# Recognition of 5-oxopent-3-ene-1,2,5-tricarboxylate decarboxylase by a minibinder

The target was 5-oxopent-3-ene-1,2,5-tricarboxylate decarboxylase from Pseudomonadota, possibly represented here by a single domain. Its site was built mainly from loops and strands, and was faced by an 89-residue minibinder.

Target sequence: MPDTPILFPRWPESHVGDGQAILLPRESSQLDYEGELAVIIGRKGRRVKKEEAMQFVAGYSCYNEGSVRDWQRHSTTYLQGKNFFHSGAFGPCMVTSDEILNPDSLVLETRLNGSVVQHESVADLIFKIPDLISYISTFIEIYPGDIIVTGTPSGVGHARQPPLWMKSGDTVEVEITHIGILKNTIELD

Starting binder sequence: MELESINKPIPPEIAEKIKELMKDFDPVPHAVLYMDGEESDAIFIIFRDKKTGYAYWQLFEVKDGEVILRRNEIIASPNKDVDLNRFLR

This is the structural model for those sequences.
């Protein structure tokens, strides 16, 4: 399929929890927000069929896939820009899958200093959760505790005119219906 | 503290092993989820630690009667103004 997802790892040191500071690196002024739904895997699987994929979901949370855009373009893998120390966030809780019967009913909203910068229904994500689980589990085993971050809606700062970057002293929030608000201050590293 | 899973009872011997692994915390559990697997089971525990106020997301693997802590992440800062119950429905 020519429209397959672009995937990259984010290692655990790249994110913080709710209420902790996201760090703006000294090396860049281009720290961007990306509000996303996090899907937490609860069962080991390989080559998971789409119709069975939701059985592998333990729960959901919010993710801010904070991105250092100039460093993201240093390679085609995005590794550097997506993995700066404490540049992203995960939280504020895990909502178990039994409490969210249809994740397509969830609405994601990102706010920067109280202003809405992203707003989208999860139903409008390019890749659906069953498709992602099936695709990813084709080439690796998935395990309990794996986190699949499902993609960000339109409104990221780098695509704006003029671009909008998170700065030291800013507050960023990612809110998802029935999950809660992931809130972080931006501080200089 | 009682580890009351949302969906499946935790066997008492497993619960005791989890409590020992959590001995350095004073936990207030907000969610406990038990997921069956082929080779091992997974238990997710979200709790607030009364000692520090931080909320944690923990994952325990259960295999052949043994319990291993696999993940331990702070998921929320100390709860002066945050009510974790609002997020765990």
């Amino acid at each position: 399929m020519p429209d397959t997802p672009i995937l990259f790892p984010r290692w655990p040191e790249s994110h913080v929890g709710d209420g902790q500071a996201i760090l703006l690196p000294r090396e860049s002024s281009q720290l961007d927000y990306e509000g996303e739904l996090a899907v937490i895997i609860g069962r080991k699987g390989r080559r998971v069929k789409k119709e069975e994929a939701m059985q592998f979901v333990a729960g959901y949370s919010c993710y801010n896939e904070g991105s250092v855009r100039d460093w993201q373009r240093h390679s085609t893998t995005y590794l550097q820009g997506k993995n700066f120390f404490h540049s992203g966030a995960f939280g504020p809780c895990m909502v178990t899958s039994d409490e969210i019967l249809n994740p397509d009913s969830l609405v994601l909203e990102t706010r920067l200093n109280g202003s809405v910068v992203q707003h989208e229904s999860v139903a409008d994500l390019i890749f659906k959760i069953p498709d992602l689980i099936s695709y990813i589990s084709t080439f690796i085993e998935i395990y309990p505790g794996d986190i699949i971050v499902t993609g960000t809606p339109s409104g990221v700062g780098h695509a704006r005119q003029p671009p909008l970057w998170m700065k030291s002293g800013d507050t960023v929030e990612v809110e998802i219906t029935h999950i809660g608000i992931l809130k972080n201050t931006i501080e200089l590293d | 503290m009682e580890l009351e899973s949302i969906n499946k009872p935790i066997p008492p011997e497993i619960a005791e092993k989890i409590k020992e692994l959590m001995k350095d915390f004073d936990p207030v559990p907000h969610a406990v989820l038990y997921m069956d697997g082929e080779e091992s089971d997974a238990i997710f525990i979200i709790f607030r630690d009364k000692k520090t106020g931080y909320a944690y997301w923990q994952l325990f693997e259960v295999k052949d009667g043994e319990v291993i802590l696999r993940r331990n992440e702070i998921i929320a800062s100390p709860n002066k103004d945050v009510d974790l119950n609002r997020f765990l429905r």

The binder laid four strands across a largely nonpolar target surface that included Ala58, Phe90, Cys93, Met94 and Pro144. The target's His15, Asp18, Arg43 and Lys44 supplied polar contacts. All structures and outcomes described here were computed, and none was measured. Each mutant was made from, and compared with, the best design up to that point, called the reference.

## The Met94 surface and the Lys44 loop

The I46Q mutant, set against the starting design, was predicted to be a far stronger binder. Ile46, on the binder's second strand, had rested against target Met94. Gln46 kept that contact, reached the neighbouring Cys93 and formed a hydrogen bond to the Met94 backbone. The amide probably helped by satisfying a main-chain group with which a hydrocarbon could not pair. This mutant became the reference.

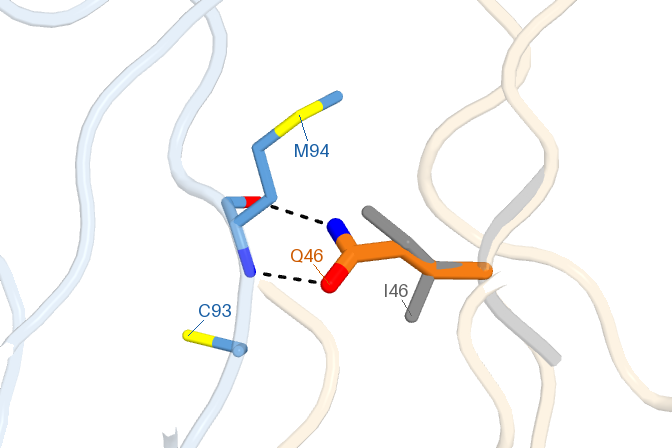
I46Q beside target Cys93 and Met94, with the old side chain in gray, the new one in orange and target residues in blue. Each close-up shows one of several predicted models, with close polar atoms joined by dashes; only those that persist from model to model count as bonds in the text.

The sequence containing E39M was computed to bind far more loosely. Glu39, in a binder loop, had formed a salt bridge with target Lys44, which neutral methionine could not supply. Loss of the charge pair was a plausible cause, although the mutant yielded no reliable bound structure to inspect.

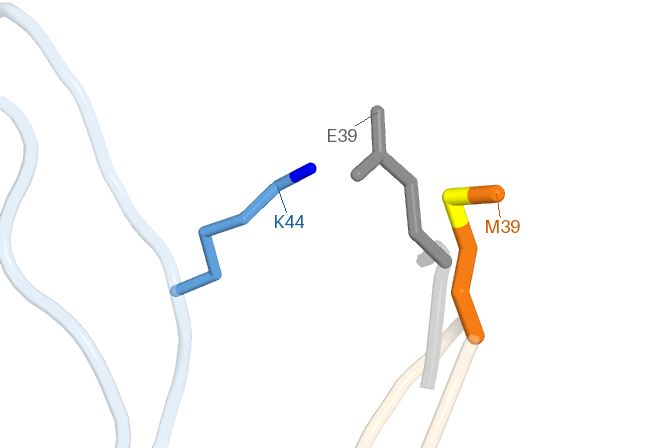
E39M near target Lys44.

I6N/L59Y was likely a major setback. The binder's Ile6, in a loop, had touched target Thr96, while its Leu59, on the third strand, had met target Pro144. The double mutant could not be placed with confidence. Added polarity at position 6, added bulk at position 59, or both might have been responsible, and neither mutation was kept.

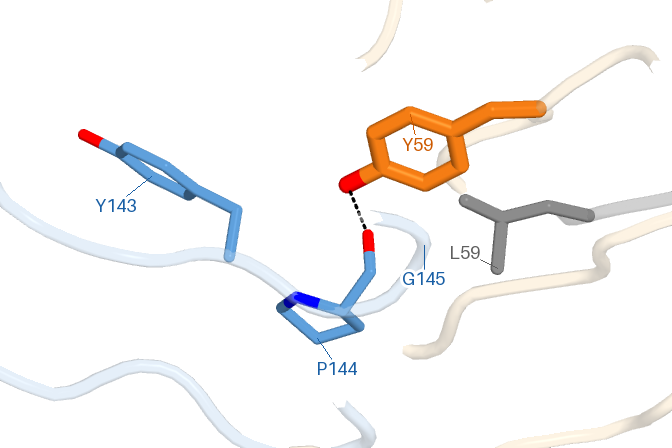
L59Y with target Tyr143, Pro144 and Gly145.

The I75Y mutant, modelled with the target, was seemingly a much weaker binder. On the binder's fourth strand, Ile75 had paired its backbone with that of target Asp18 and nestled against the target stretch from Phe90 to Cys93. The mutant's binding mode was uncertain, but a large, flat ring may have been unable to fit where the compact branched side chain had sat.

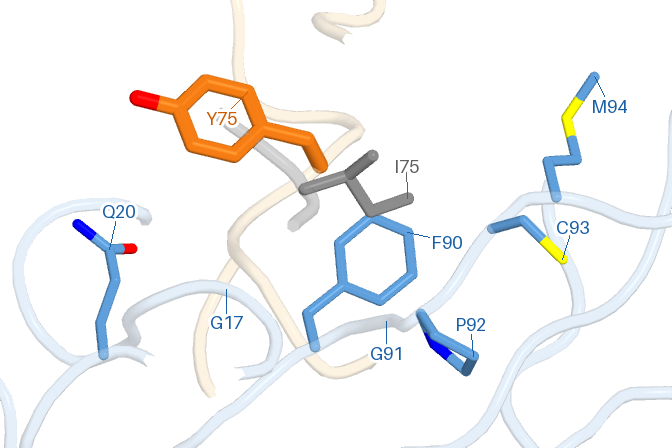
I75Y laid onto the earlier design's pose, among target Gly17, Gln20 and Phe90 through Met94.

For E39Y, the predicted result was a large loss relative to the reference. Again no dependable complex emerged. Tyrosine offered a hydroxyl but, like methionine, no negative charge for target Lys44. Two such different replacements faring alike suggested that the binder's carboxylate mattered, and Glu39 stayed.

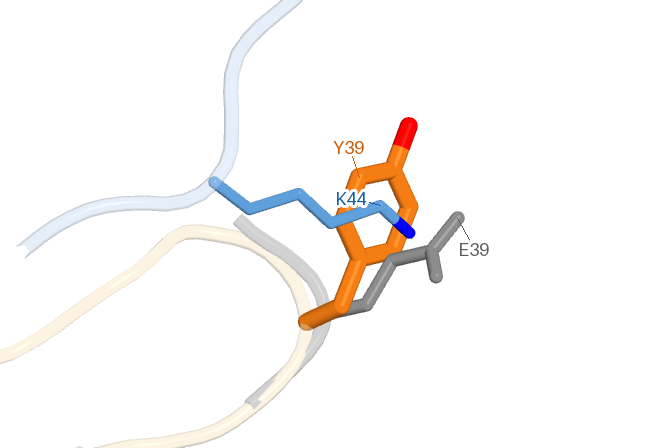
E39Y near target Lys44.

## The Asp18 loop and the neighbouring nonpolar face

Set against the reference, the K80S mutant was a stronger predicted binder. Lys80, in a binder loop, had held no steady contact with the target, whereas Ser80 formed a hydrogen bond to target Asp18. Binder Ser77 also gained a bond to the backbone of target Gly19, though binder Asp36 lost a salt bridge to target Arg43. A short hydroxyl-bearing side chain apparently suited the local geometry better than a long, flexible cation, even near an acid. K80S was carried forward with I46Q.

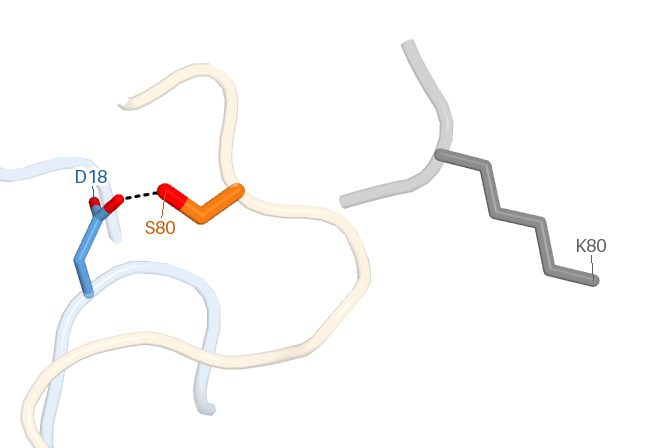
K80S beside target Asp18, with the old binder laid onto the new pose.

The sequence containing F44L was expected to bind much more loosely. From the binder's second strand, Phe44 had spanned target Ile40, Gly42, Ala58, Met94, Pro144 and Gly145. Leu44 reached only Met94, and binder Leu33 and Met35 lost touch with target Ala58 and Arg43, respectively. Hydrophobicity alone seemed insufficient where the breadth of a ring had covered the surface, and Phe44 was retained.

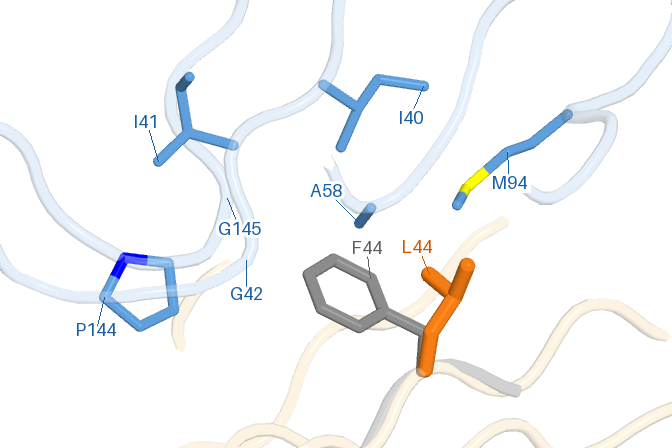
F44L among target Ile40, Ile41, Gly42, Ala58, Met94, Pro144 and Gly145.

S77D was likely a severe setback. Ser77, on the binder's fourth strand, had supplemented its main-chain pairing with target Asp18 by side-chain hydrogen bonds to the backbone of Asp18 and Gly19. Asp77 kept the pairing but lost those extra bonds, and binder Ile75 parted from target Phe90, Gly91 and Cys93. A carboxylate could not replace the hydroxyl as a donor and may also have been repelled by Asp18. The reference stood.

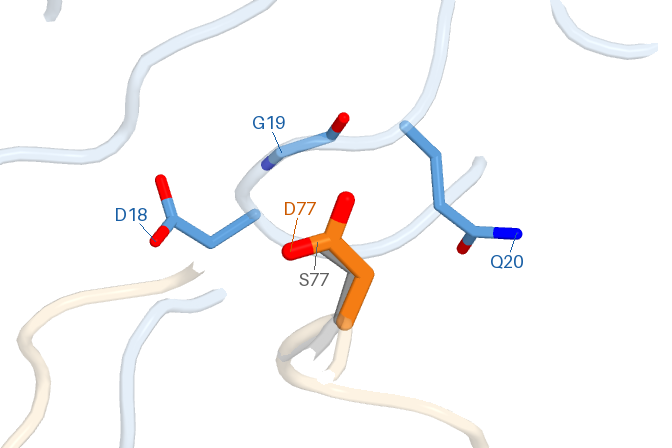
S77D against target Asp18, Gly19 and Gln20.

Modelled in complex, the I74H mutant appeared a far weaker binder. Ile74, also on the binder's fourth strand, had only grazed target Gly17 and Gln20, and His74 found no lasting partner. The binder shifted, and its Ser77 lost the side-chain bond to the backbone of target Asp18. The faint original contacts did not explain so large a penalty, which may have reflected the shift. The mutation was dropped.

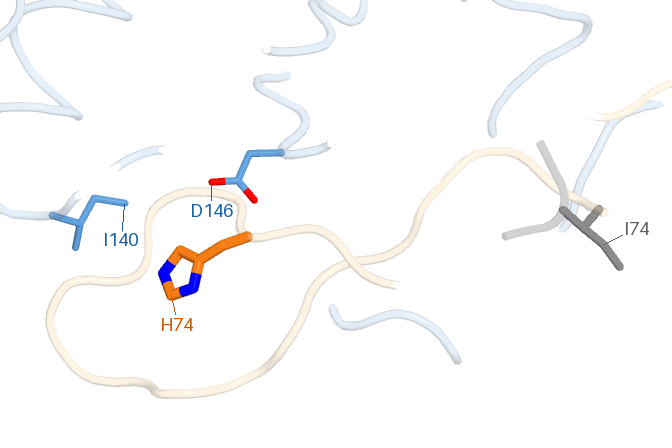
I74H with target Ile140 and Asp146, the old binder being laid onto the new pose.

For V82Y, the computed result was approximate parity with the reference. Valine and tyrosine at this binder loop position both leaned on target Pro92 and Cys93. Elsewhere, binder Asp81 gained a salt bridge with target Lys183, while binder Glu73 lost its hydrogen bond to target His15. The position seemed to accommodate a ring without net benefit, and Val82 remained.

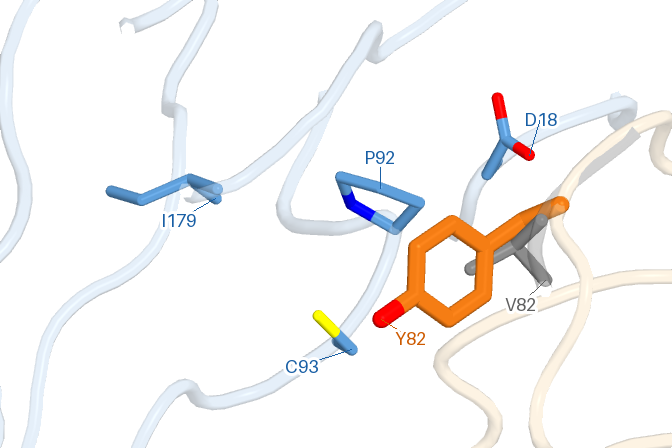
V82Y with target Asp18, Pro92, Cys93 and Ile179.

## The surface from Gly145 to Gln20

The W57L mutant, set against the reference, was predicted to be a stronger binder. Trp57, on the binder's third strand, had contacted target Phe90 and Gly145, whereas Leu57 lay against Phe90 and Met94. Binder Gln46 picked up contact with target Cys93, and binder Arg71 formed a salt bridge with target Asp146. The smaller side chain may have allowed its neighbours to settle more closely, in contrast to the same kind of aromatic-to-leucine exchange at position 44. W57L joined the reference.

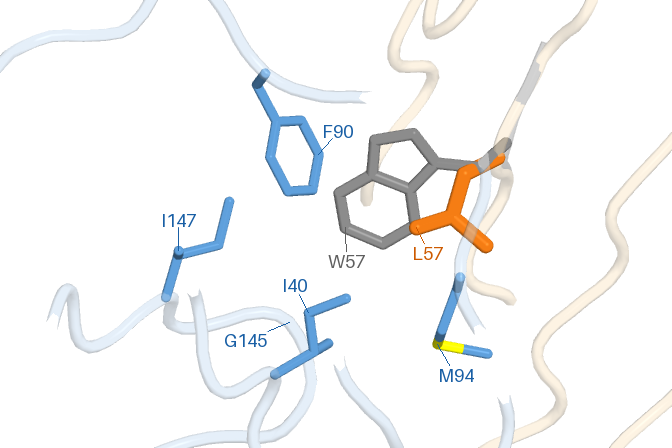
W57L among target Ile40, Phe90, Met94, Gly145 and Ile147.

The sequence containing L59V/I74N was computed to bind more tightly. Binder Val59 preserved leucine's contact with target Pro144 and added Gly145. Binder Asn74 replaced isoleucine's glancing contacts with a hydrogen bond to target Gln20, which binder Tyr54 now touched as well. The gain came although binder Ile6 and Leu33 lost contacts, and although binder Glu39 and Lys63 approached like charges on target Glu141 and Lys44. Neither mutation was tested alone, so the credit could not be divided. Both were carried forward.

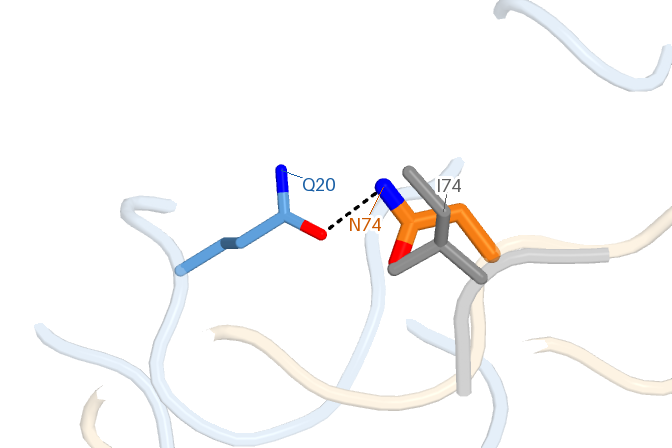
I74N beside target Gln20.

N74Y was likely a setback. Tyr74 lay against target Gln20 without the hydrogen bond, while binder Tyr54 lost contact with that residue and binder Ile75 with target Cys93. Together with the histidine result, this suggested that rings were poorly accommodated at position 74. Asn74 was kept.

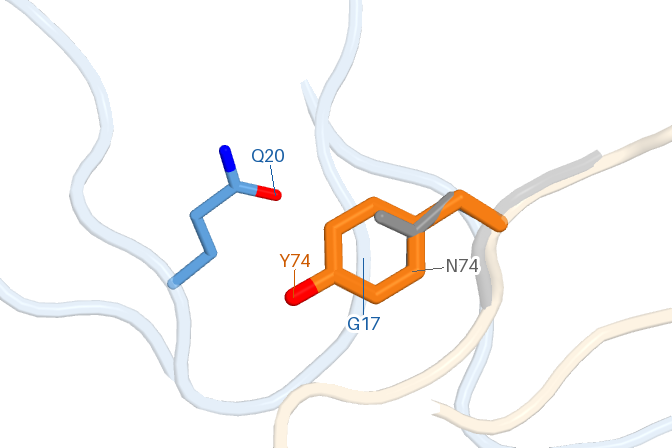
N74Y with target Gly17 and Gln20.

## The main chain at Met94 and Gly145

The Q46I mutant, which restored the starting residue, was seemingly a weaker binder when modelled with the target. Ile46 still touched target Cys93 but gave up both the contact with Met94 and the bond to its backbone. Farther along the binder, Arg86 lost a salt bridge to target Glu99, and Leu88 a backbone hydrogen bond to target Thr96. Glutamine was thus favored in two different sequence backgrounds, and it stayed.

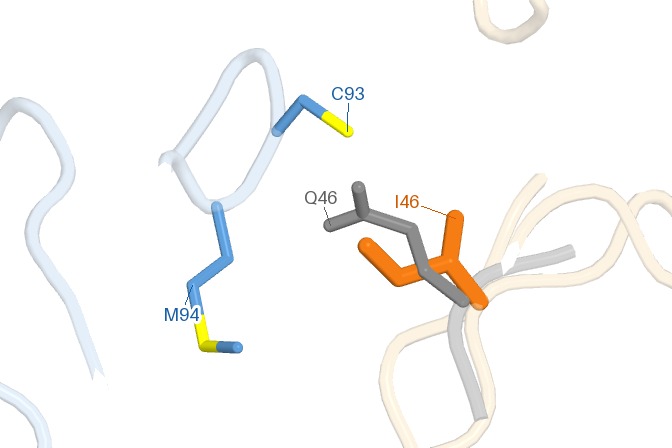
Q46I beside target Cys93 and Met94.

For R71W, the predicted result was a loss relative to the reference. Arg71, on the binder's fourth strand, had hydrogen-bonded to the backbone of target Gly145 and lain along Gly145 and Ile147. Trp71 met target Pro12 instead, and the bond between binder Asn74 and target Gln20 disappeared. The rigid indole presumably could not reproduce the reach of arginine's flexible donor, and the mutation was not adopted.

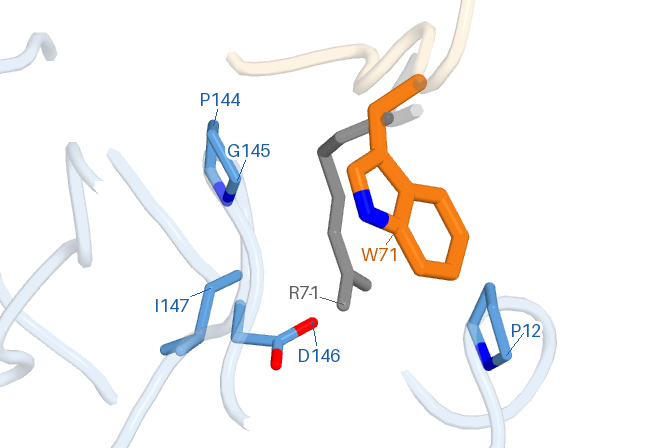
R71W with target Pro12 and Pro144 through Ile147.

## The interface as a whole

The best design carried I46Q/W57L/L59V/I74N/K80S and was predicted to bind far better than the start.

Final binder sequence: MELESINKPIPPEIAEKIKELMKDFDPVPHAVLYMDGEESDAIFIQFRDKKTGYAYLQVFEVKDGEVILRRNENIASPNSDVDLNRFLR

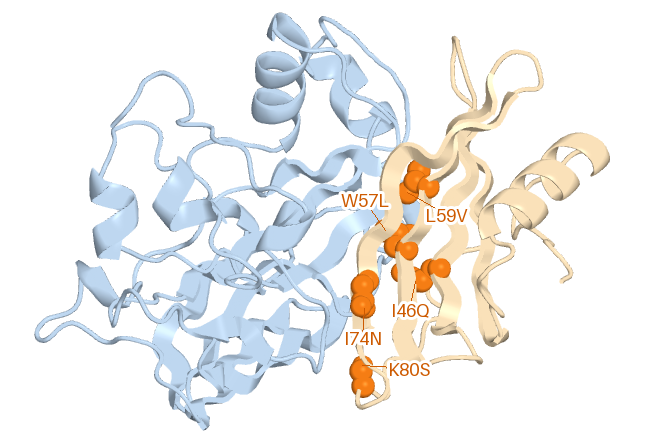
The whole final complex, with the target in pale blue, the binder in pale orange and the side chains that differ from the start as orange spheres.

The predictions favored a binder whose nonpolar side chains were sized to their places: a broad ring at position 44 over target Gly42, Ala58 and Met94, leucine at 57 against Met94, and a compact branched residue at 75 along Phe90 to Cys93. Position 82 was more permissive.

Around these, they favored hydrogen bonds to the target's main chain, from binder Gln46 to Met94, Arg71 to Gly145, and Ser77 to Asp18 and Gly19. They also favored an acid at binder position 39 for target Lys44 and a small hydroxyl at 80 for target Asp18. Binder Val59 and Asn74, facing target Pro144 and Gln20, were preferred as a pair.

The changes to avoid, by the same predictions, were removing the charge at 39, shrinking the ring at 44 to leucine, trading the polar groups at 46 or 71 for hydrophobic bulk, placing rings at 74 or 75, and introducing an acid at 77.